Substitutions in a nanobody against an archaeal DUF424 protein

The target is a DUF424 domain-containing protein from Archaea.

Target sequence: MPIRMKVYHRGKETLVAAADADLIGKTFREGKLKIEVGKFYEGDVVTEEAFLDHLKLATIGNFVGKETIDAAKRGGYASDDGVLWIGGVPHAQYVLMIG

Starting nanobody, numbered sequentially along the chain: QVQLVETGGGLVQPGGSLRLSCTASGFDVEYNYMRWVRQAPGKGLEWLSGISALSGTTTYADSVKGRFTISRDNAKNTLYLQMNSLQPDDTAVYFCAALPLLPLDGPPDPDNFAYWGQGTQVTVSS

In silico complex, binder last:
Amino acid sequence: MPIRMKVYHRGKETLVAAADADLIGKTFREGKLKIEVGKFYEGDVVTEEAFLDHLKLATIGNFVGKETIDAAKRGGYASDDGVLWIGGVPHAQYVLMIG
Amino acid sequence: QVQLVETGGGLVQPGGSLRLSCTASGFDVEYNYMRWVRQAPGKGLEWLSGISALSGTTTYADSVKGRFTISRDNAKNTLYLQMNSLQPDDTAVYFCAALPLLPLDGPPDPDNFAYWGQGTQVTVSS
Repeated sequence: MPIRMKVYHRGKETLVAAADADLIGKTFREGKLKIEVGKFYEGDVVTEEAFLDHLKLATIGNFVGKETIDAAKRGGYASDDGVLWIGGVPHAQYVLMIG
Repeated sequence: QVQLVETGGGLVQPGGSLRLSCTASGFDVEYNYMRWVRQAPGKGLEWLSGISALSGTTTYADSVKGRFTISRDNAKNTLYLQMNSLQPDDTAVYFCAALPLLPLDGPPDPDNFAYWGQGTQVTVSS
């Protein structure tokens, strides 16, 4: 599964937004929660290696989809206890602590 | 829209305690990373504590570990900072901050994904 990835720089923060490519353009809902997998995640197609290389420089990660989150877990940027399922789609966050 | 409102600051004697509150709207504190930061007079911002989305894992800066406790009440959508054993060098404006990576009203704002409250003053003086 290709990963779509977009990098944002704002102040001291570097955010990597990434999603499974087949989720792009879709919206998933459960109760009041919604994941809109739109332009925020619609970036370059990357390999898992490139994705993890960008995460080495990131302060924030925003991940949608099983393949993207499994890749983030393999790199140490996500864990099972931080995965929220919304409408059958997993979402996870990574935040680097900056003192 | 995302909003954060801090309350609970004030004047306290050395050794005293205060509890700060931060009420959030536009996102759920349970599903988004939350943190406390302070700014002492003439100083830069100092990160104090954070609480992770969902699992609620807490982290603390060494300067406050053992004295401050971050917590949240998901039903009230409120973040707390319990501050014990306050000292004069804890005097600062205290801010709660959010990275609403899963906001209620749509995807995160790519132009501004860090939000701050107005701050609440804590003064520790005899």

All structures and outcomes here are model predictions, and none has been checked by experiment.

What happens when the starting binder takes Leu104Asp + Gly106Glu in its CDR3 loop?

Prediction: The modelled interaction gets much weaker. Leu104 originally rests against target Lys32, while Gly106 only grazes target Lys34 and Glu36. Acids might seem suited to nearby lysines, but a lysine also has a hydrocarbon stem that leucine can cover. Losing that cover, or glycine's flexibility, may be the cost, though the variant has no reliable pose to confirm it. The starting design remains the running best.

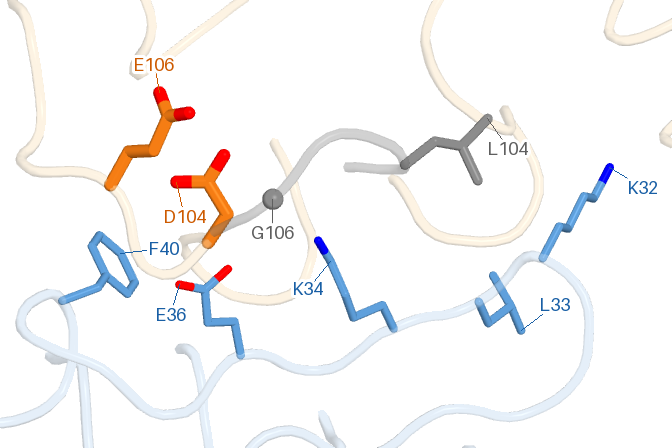
Leu104Asp + Gly106Glu overlaid on the earlier pose near target Lys32, Lys34 and Glu36, with old side chains gray, new ones orange and target residues blue. Here and below, any dashes link polar atoms that lie close in one sampled model; the discussion ignores those that don't recur across predictions.

How does the binder fare with Tyr31Asn + Pro110Phe?

Prediction: The modelled interaction weakens, and the pair is dropped. Tyr31, in CDR1, lies against target Leu33 and Leu84 and makes a backbone hydrogen bond to target Gln93. Pro110, in CDR3, meets target Tyr8 and Phe40, with a backbone hydrogen bond to target Arg10. The variant cannot be placed with confidence, but a small polar asparagine is plausibly a poor partner for two leucines.

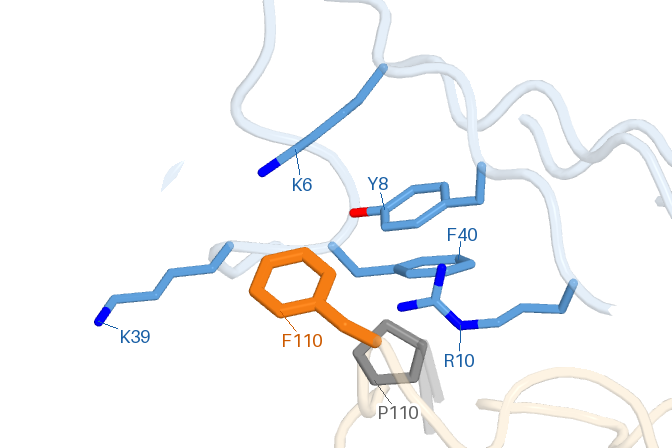
Pro110Phe beside target Tyr8, Arg10 and Phe40.

What does Leu99Val + Phe113Asp do in CDR3?

Prediction: It gives a weaker modelled interaction and is not kept. Val99 retains leucine's contacts with target Ile60 and Val95. Phe113, however, spans target Tyr8, Arg10, Glu13, Leu15 and Ile60, and Asp113 reaches only Leu15. The binder shifts, losing its Asp28 salt bridge to target Lys32. Putting a short acid on this largely nonpolar patch looks like the more damaging change.

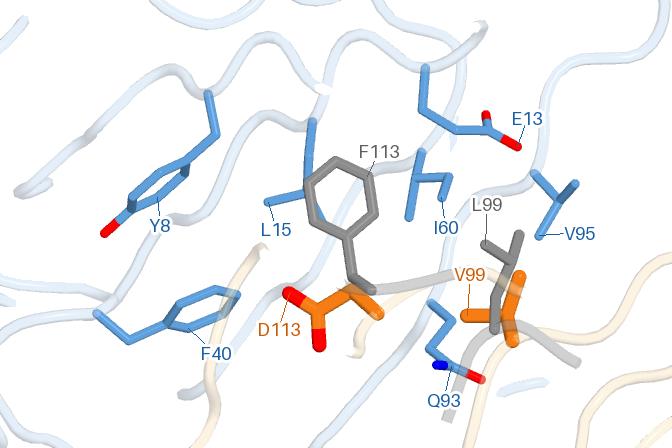
Leu99Val + Phe113Asp among target Tyr8, Leu15, Ile60 and Val95.

What comes of adding two charges with Thr57Arg + Pro110Glu?

Prediction: The modelled interaction gets stronger, and this becomes the running best. In CDR2, Thr57 has no lasting contact, whereas Arg57 just reaches target Ser79 and Asp81. Glu110 preserves proline's contacts with target Tyr8, Phe40 and Arg10. Elsewhere, binder Asp105 gains a salt bridge to target Lys34. Each new charge lies near an opposite one, which may help, but their contributions cannot be separated.

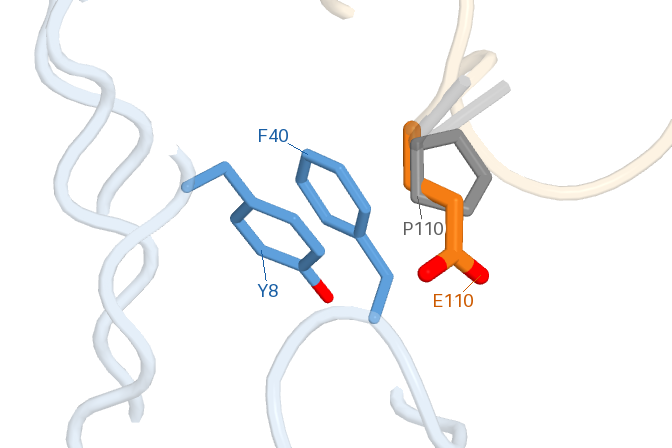
Pro110Glu next to target Tyr8 and Phe40.

With Arg57 and Glu110 in place, what is the effect of Asn32Ser + Leu102Val + Pro103Phe?

Prediction: A much weaker modelled interaction results, so the running best stands. In CDR3, Leu102 sits against target Ile86 and His91, but the shorter valine only brushes target Tyr41 and Asn62. Pro103 hardly meets target Lys34, while Phe103 engages target Lys34, Ile35 and His91. Ser32, in CDR1, gives up a faint contact with target Gln93, and binder Tyr31 loses its hydrogen bond to that residue. The new ring apparently does not repay these losses here.

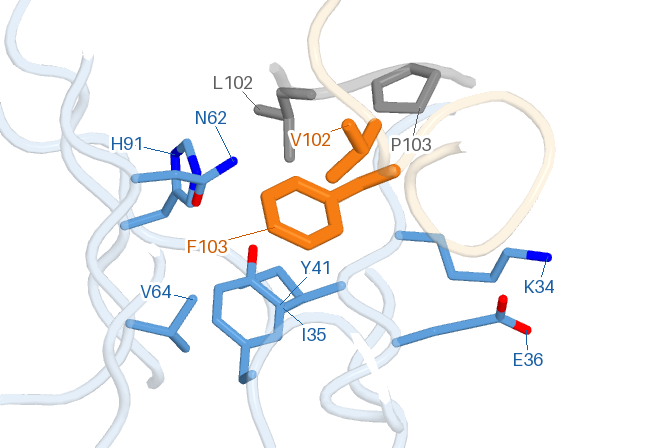
Leu102Val + Pro103Phe near target Lys34, Ile35, Tyr41 and His91.

How does Leu54Trp + Leu101Ser change things?

Prediction: The modelled interaction weakens sharply, and neither substitution is retained. Leu54, in CDR2, fits against target Gly82, Val83 and Leu84. Leu101, in CDR3, covers target Ile60, Asn62 and Gln93. Tryptophan may crowd the first site and serine may underfill the second, although no dependable pose emerges to show either.

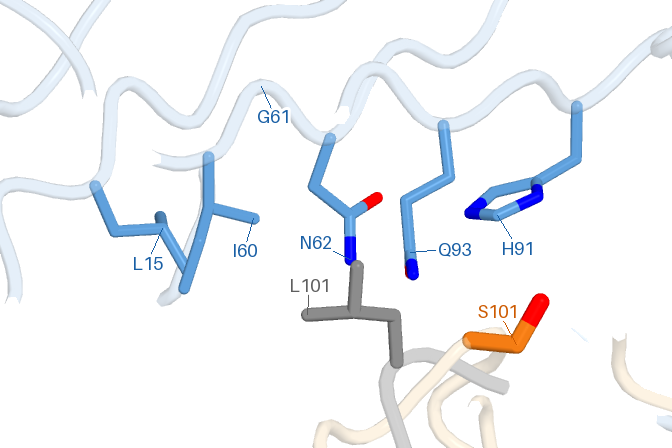
Leu101Ser with target Ile60, Asn62 and Gln93.

What if CDR3 receives Leu102Val + Pro103Phe + Asp111Gly?

Prediction: The modelled interaction is far weaker than that of the running best, which stays. Glycine removes the salt bridge from Asp111 to target Arg10, and the binder changes position. Val102 now meets target Lys34, Ile35 and Glu36 instead of Ile86 and His91, and Phe103 lands on target Phe40. CDR1 also loses contacts with target Lys32, Gln93 and Met97, so the disturbance extends beyond the substituted loop.

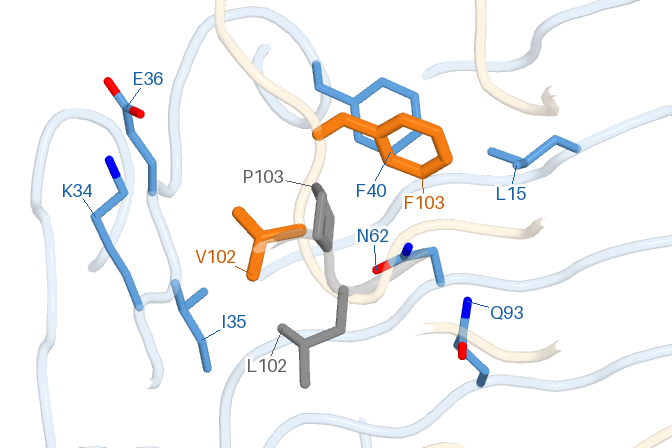
Leu102Val + Pro103Phe alongside target Lys34, Ile35, Glu36 and Phe40.

What follows from Asp28Trp + Leu54Phe + Phe113Glu, one substitution in each CDR?

Prediction: The modelled interaction gets much weaker, and the set is discarded. Tryptophan cannot replace Asp28's salt bridge to target Lys32, and phenylalanine adds bulk where Leu54 meets target Gly82, Val83 and Leu84. Position 113 again trades a ring for an acid near target Leu15, Ile60 and the like-charged Glu13. Without a trustworthy pose, any of these could be responsible.

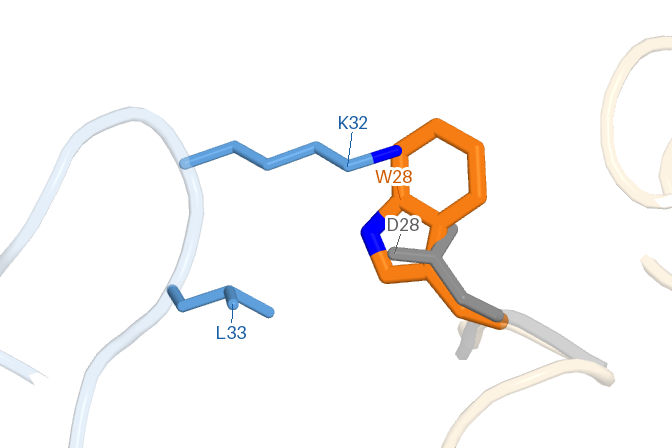
Asp28Trp superimposed on the earlier pose beside target Lys32 and Leu33.

How does the running best respond to Leu104Val + Asp111Gly?

Prediction: Its modelled interaction becomes far weaker, so both are left behind. Valine shortens the side chain that leans on target Lys32, and glycine deletes the acid paired with target Arg10. Glycine may also loosen CDR3, but the variant's placement is too uncertain to reveal new contacts.

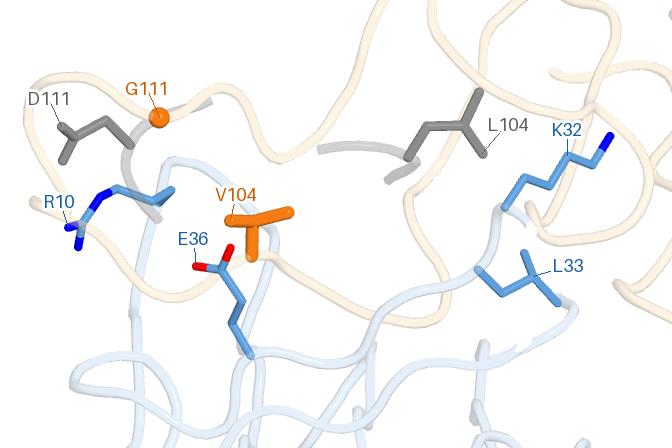
Leu104Val + Asp111Gly laid over the earlier pose, with target Arg10 and Lys32.

And what about Pro103Phe + Asp111Gly?

Prediction: This too greatly weakens the modelled interaction and is set aside. No reliable pose is found. Pro103 only skims target Lys34, so the obvious loss is the Asp111 salt bridge to target Arg10. Asp111Gly is common to three much weaker variants, which casts suspicion on it, though none tests it alone.

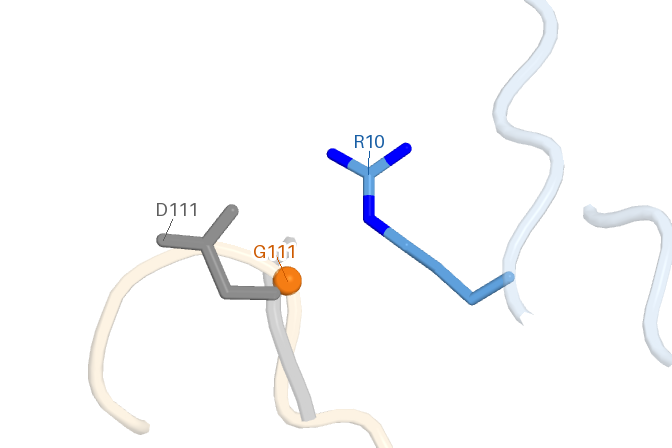
Asp111Gly overlaid on the earlier pose next to target Arg10.

What does Leu102Val + Pro103Phe do without a third substitution?

Prediction: The modelled interaction still gets much weaker, leaving the running best unchanged. Phe103 spreads over target Leu33, Lys34, Ile35, Leu84, Ile86 and His91, and its backbone hydrogen-bonds to that of Lys34. Meanwhile Val102 scarcely reaches the target, binder Tyr31 loses its bond to target Gln93, and binder Leu54 leaves target Gly82 and Val83. One well-seated residue can apparently come at the expense of others.

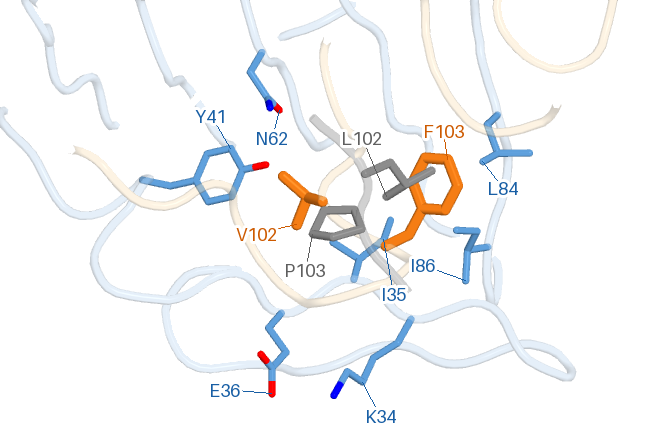
Leu102Val + Pro103Phe among target Lys34, Ile35, Leu84 and Ile86.

Where does Leu102Ser + Pro108Ile lead?

Prediction: It leads to a far weaker modelled interaction and is not adopted. Ile108, in CDR3, keeps proline's contact with target Phe40, but Ser102 touches target Ile35 in place of Ile86 and His91. Binder Tyr31 again loses its bond to target Gln93, and binder Leu104 leaves target Lys32. Removing a hydrophobic anchor and a stiffening proline together may let the loop settle less favorably.

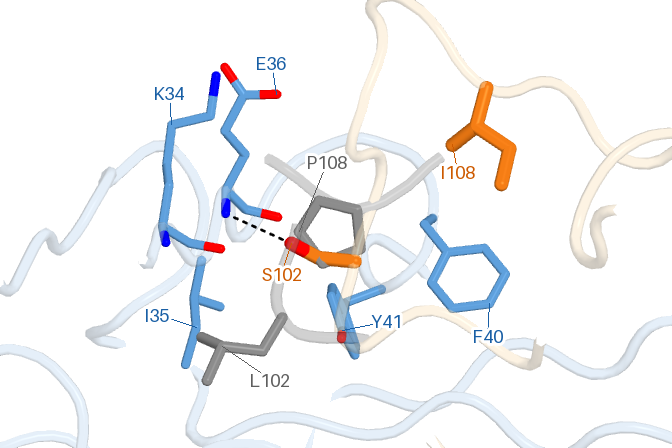
Leu102Ser + Pro108Ile near target Ile35 and Phe40, with the old binder laid onto the new pose.

What is the result of Leu54Phe + Glu110Arg?

Prediction: The modelled interaction weakens greatly, and the running best holds. The binder shifts, and Phe54 keeps none of leucine's contacts with target Gly82, Val83 and Leu84. Arg110 still meets target Tyr8 but loses target Phe40 and the backbone hydrogen bond to target Arg10. A poorly fitting ring and repulsion between the arginines are both plausible causes.

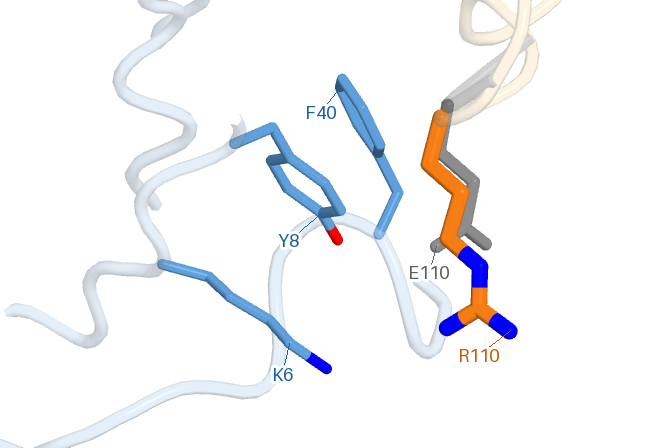
Glu110Arg beside target Lys6, Tyr8 and Phe40.

How does Pro100Phe + Leu102Val + Ala114Phe play out in CDR3?

Prediction: The modelled interaction strengthens, and all three enter the running best. Unlike alanine, Phe114 reaches target Glu13 and Ile60. Val102 now rests on target Leu84 and His91, while position 100 has no persistent contact before or after. Binder Arg35 gains a salt bridge to target Glu13, as it also does in several weaker variants, and binder Leu101 leaves target Ile60. The added ring at 114 is a tempting explanation, but this trial does not isolate it.

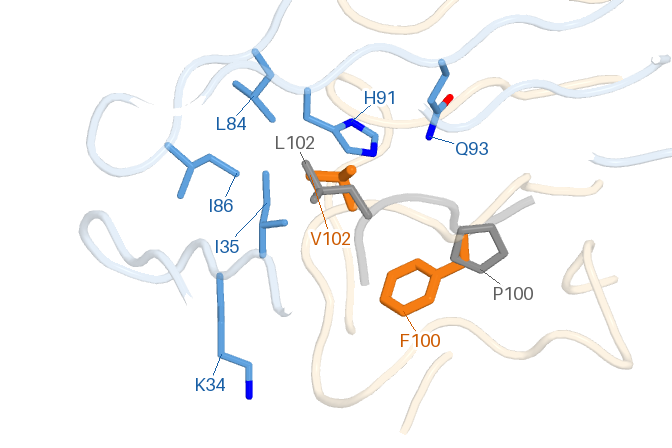
Pro100Phe + Leu102Val with target Leu84, Ile86, His91 and Gln93.

On this background, what does Tyr33Ala + Arg57Leu + Pro108Arg bring?

Prediction: It brings a much weaker modelled interaction and is dropped. Ala33, in CDR1, keeps a backbone hydrogen bond to target Gln93 but cannot cover target Val95 and Met97 as tyrosine does. Leu57 forfeits the salt bridge that Arg57 by now makes with target Asp81. Arg108 leaves target Phe40 and only grazes target Glu36. Each substitution removes a contact, so the cost may be shared.

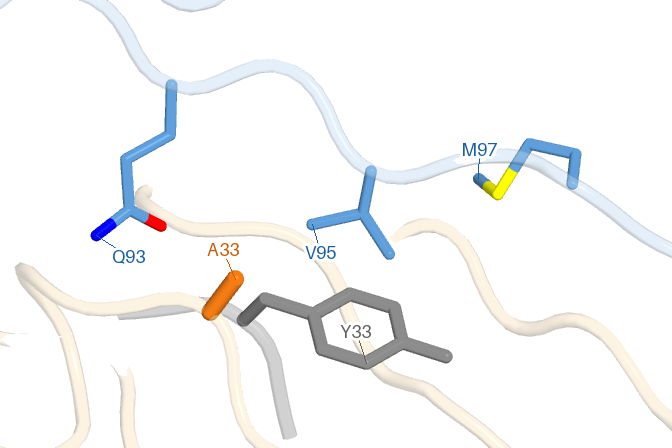
Tyr33Ala facing target Gln93, Val95 and Met97.

What happens when the running best takes Asn32Ser + Pro103Phe?

Prediction: The modelled interaction gets stronger, and both are carried forward. Pro103 contacts only target Leu33, whereas Phe103 adds target Leu84, Ile86 and His91, a largely hydrophobic surface suited to a ring. Its backbone also hydrogen-bonds to that of target Lys34. Ser32 gives up asparagine's hydrogen bond to target Gln93.

The binder now contains all of Asn32Ser + Leu102Val + Pro103Phe, which fares so poorly in the fifth trial. The only differences are Phe100 and Phe114, so the value of a substitution evidently depends on the loop around it.

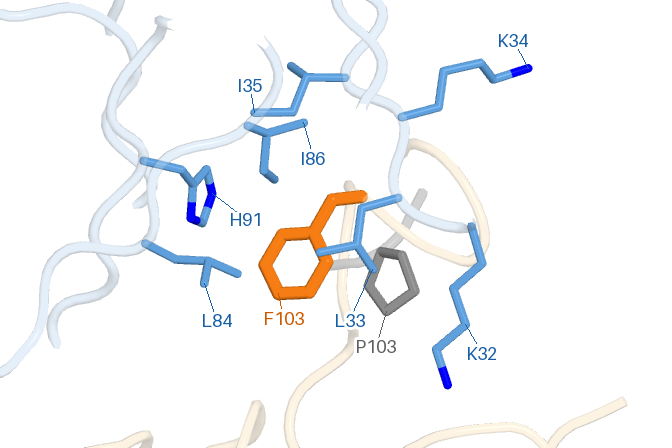
Pro103Phe among target Leu33, Lys34, Leu84, Ile86 and His91.

What is the effect of Leu54Ile + Arg57Ser + Phe100Pro?

Prediction: The modelled interaction stays about the same, and the running best is retained. Ile54 preserves leucine's contacts with target Gly82 and Leu84. Ser57 loses the salt bridge to target Asp81, and Pro100 lacks the contacts that Phe100 now makes with target Leu15 and Phe40. New backbone hydrogen bonds, from binder Leu99 to target Gln93 and binder Leu101 to target His91, may compensate. Neither Arg57 nor Phe100 appears indispensable.

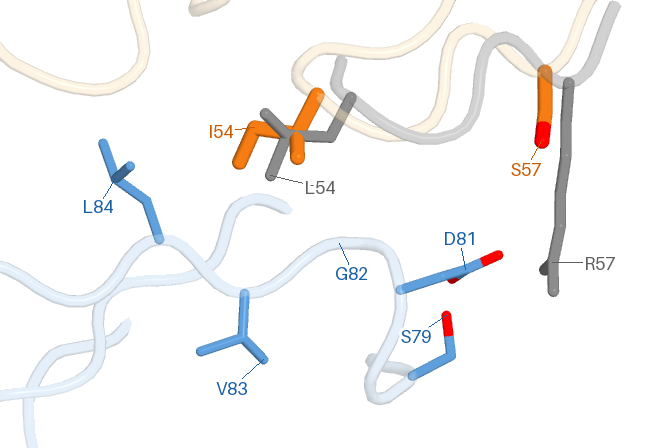
Leu54Ile + Arg57Ser next to target Asp81, Gly82 and Leu84.

How does Tyr33Trp + Phe103Asp compare with the running best?

Prediction: Its modelled interaction is much weaker, and it is not kept. Trp33 holds on to target Val95 but loses target Met97. Asp103 retains only target Leu33, giving up target Leu84, Ile86 and His91 and the backbone bond to target Lys34. A short charged group probably suits this patch poorly, though the larger ring at 33 may contribute.

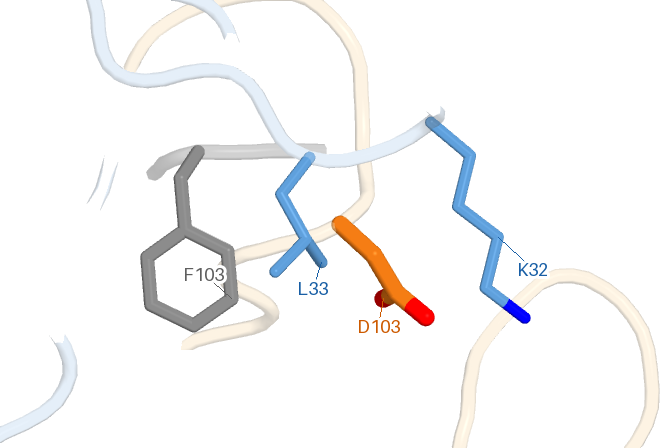
Phe103Asp near target Lys32 and Leu33, with the old binder superimposed on the new pose.

What does the binder make of Tyr33Trp + Ile51Asp + Leu54Val?

Prediction: The modelled interaction gets far weaker, and none of the three is adopted. Tryptophan enlarges the ring over target Val95 and Met97, and valine shortens the reach toward target Gly82 and Leu84. Ile51, in CDR2, makes only slight contact with target Met97, so an acid there might instead disturb the nanobody's own packing. With no credible pose, the contacts cannot settle the cause.

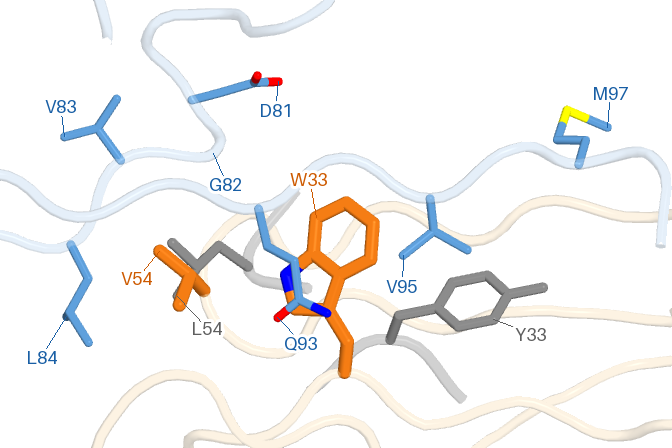
Tyr33Trp + Leu54Val with target Gly82, Leu84, Val95 and Met97.

The best design overall comes from the sixteenth trial and carries Asn32Ser + Thr57Arg + Pro100Phe + Leu102Val + Pro103Phe + Pro110Glu + Ala114Phe. Its modelled interaction is much stronger than that of the starting design, and its interface is predicted with confidence.

Final sequence: QVQLVETGGGLVQPGGSLRLSCTASGFDVEYSYMRWVRQAPGKGLEWLSGISALSGRTTYADSVKGRFTISRDNAKNTLYLQMNSLQPDDTAVYFCAALFLVFLDGPPDEDNFFYWGQGTQVTVSS

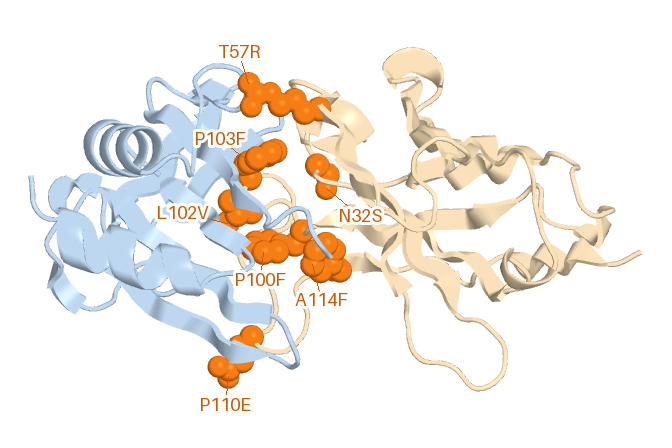
The whole final complex, with the target pale blue, the binder pale orange and side chains that differ from the start as orange spheres.

Against this target, the predictions favor a binder that covers the strands with aromatic and other hydrophobic side chains. In CDR3, Phe113 spans target Tyr8, Leu15 and Ile60, with binder Leu99 and Phe114 also on Ile60. Binder Phe103 covers target Leu33, Leu84, Ile86 and His91, though it features in a gain only after positions 100 and 114 have changed. In CDR1, the favored designs keep Tyr31 on target Leu33 and Leu84, and Tyr33 on target Val95 and Met97. Binder position 54 seems best served by leucine or isoleucine.

Around these patches, the predictions favor complementary charges: binder Asp28, Arg35 and Arg57 pair with target Lys32, Glu13 and Asp81, respectively, although such pairs are not all essential. Binder Glu110 and Asp111 are reasonable to keep, even though neither is among the final design's main contacts.

The predictions disfavor variants with acids at binder positions 103, 104 or 113, serine at 101 or 102, large rings at 54, arginine at 110, glycine at 111, or a replacement for Tyr31 or Tyr33. All of these appear only alongside other substitutions, so each is a caution to weigh in the context of the surrounding loop.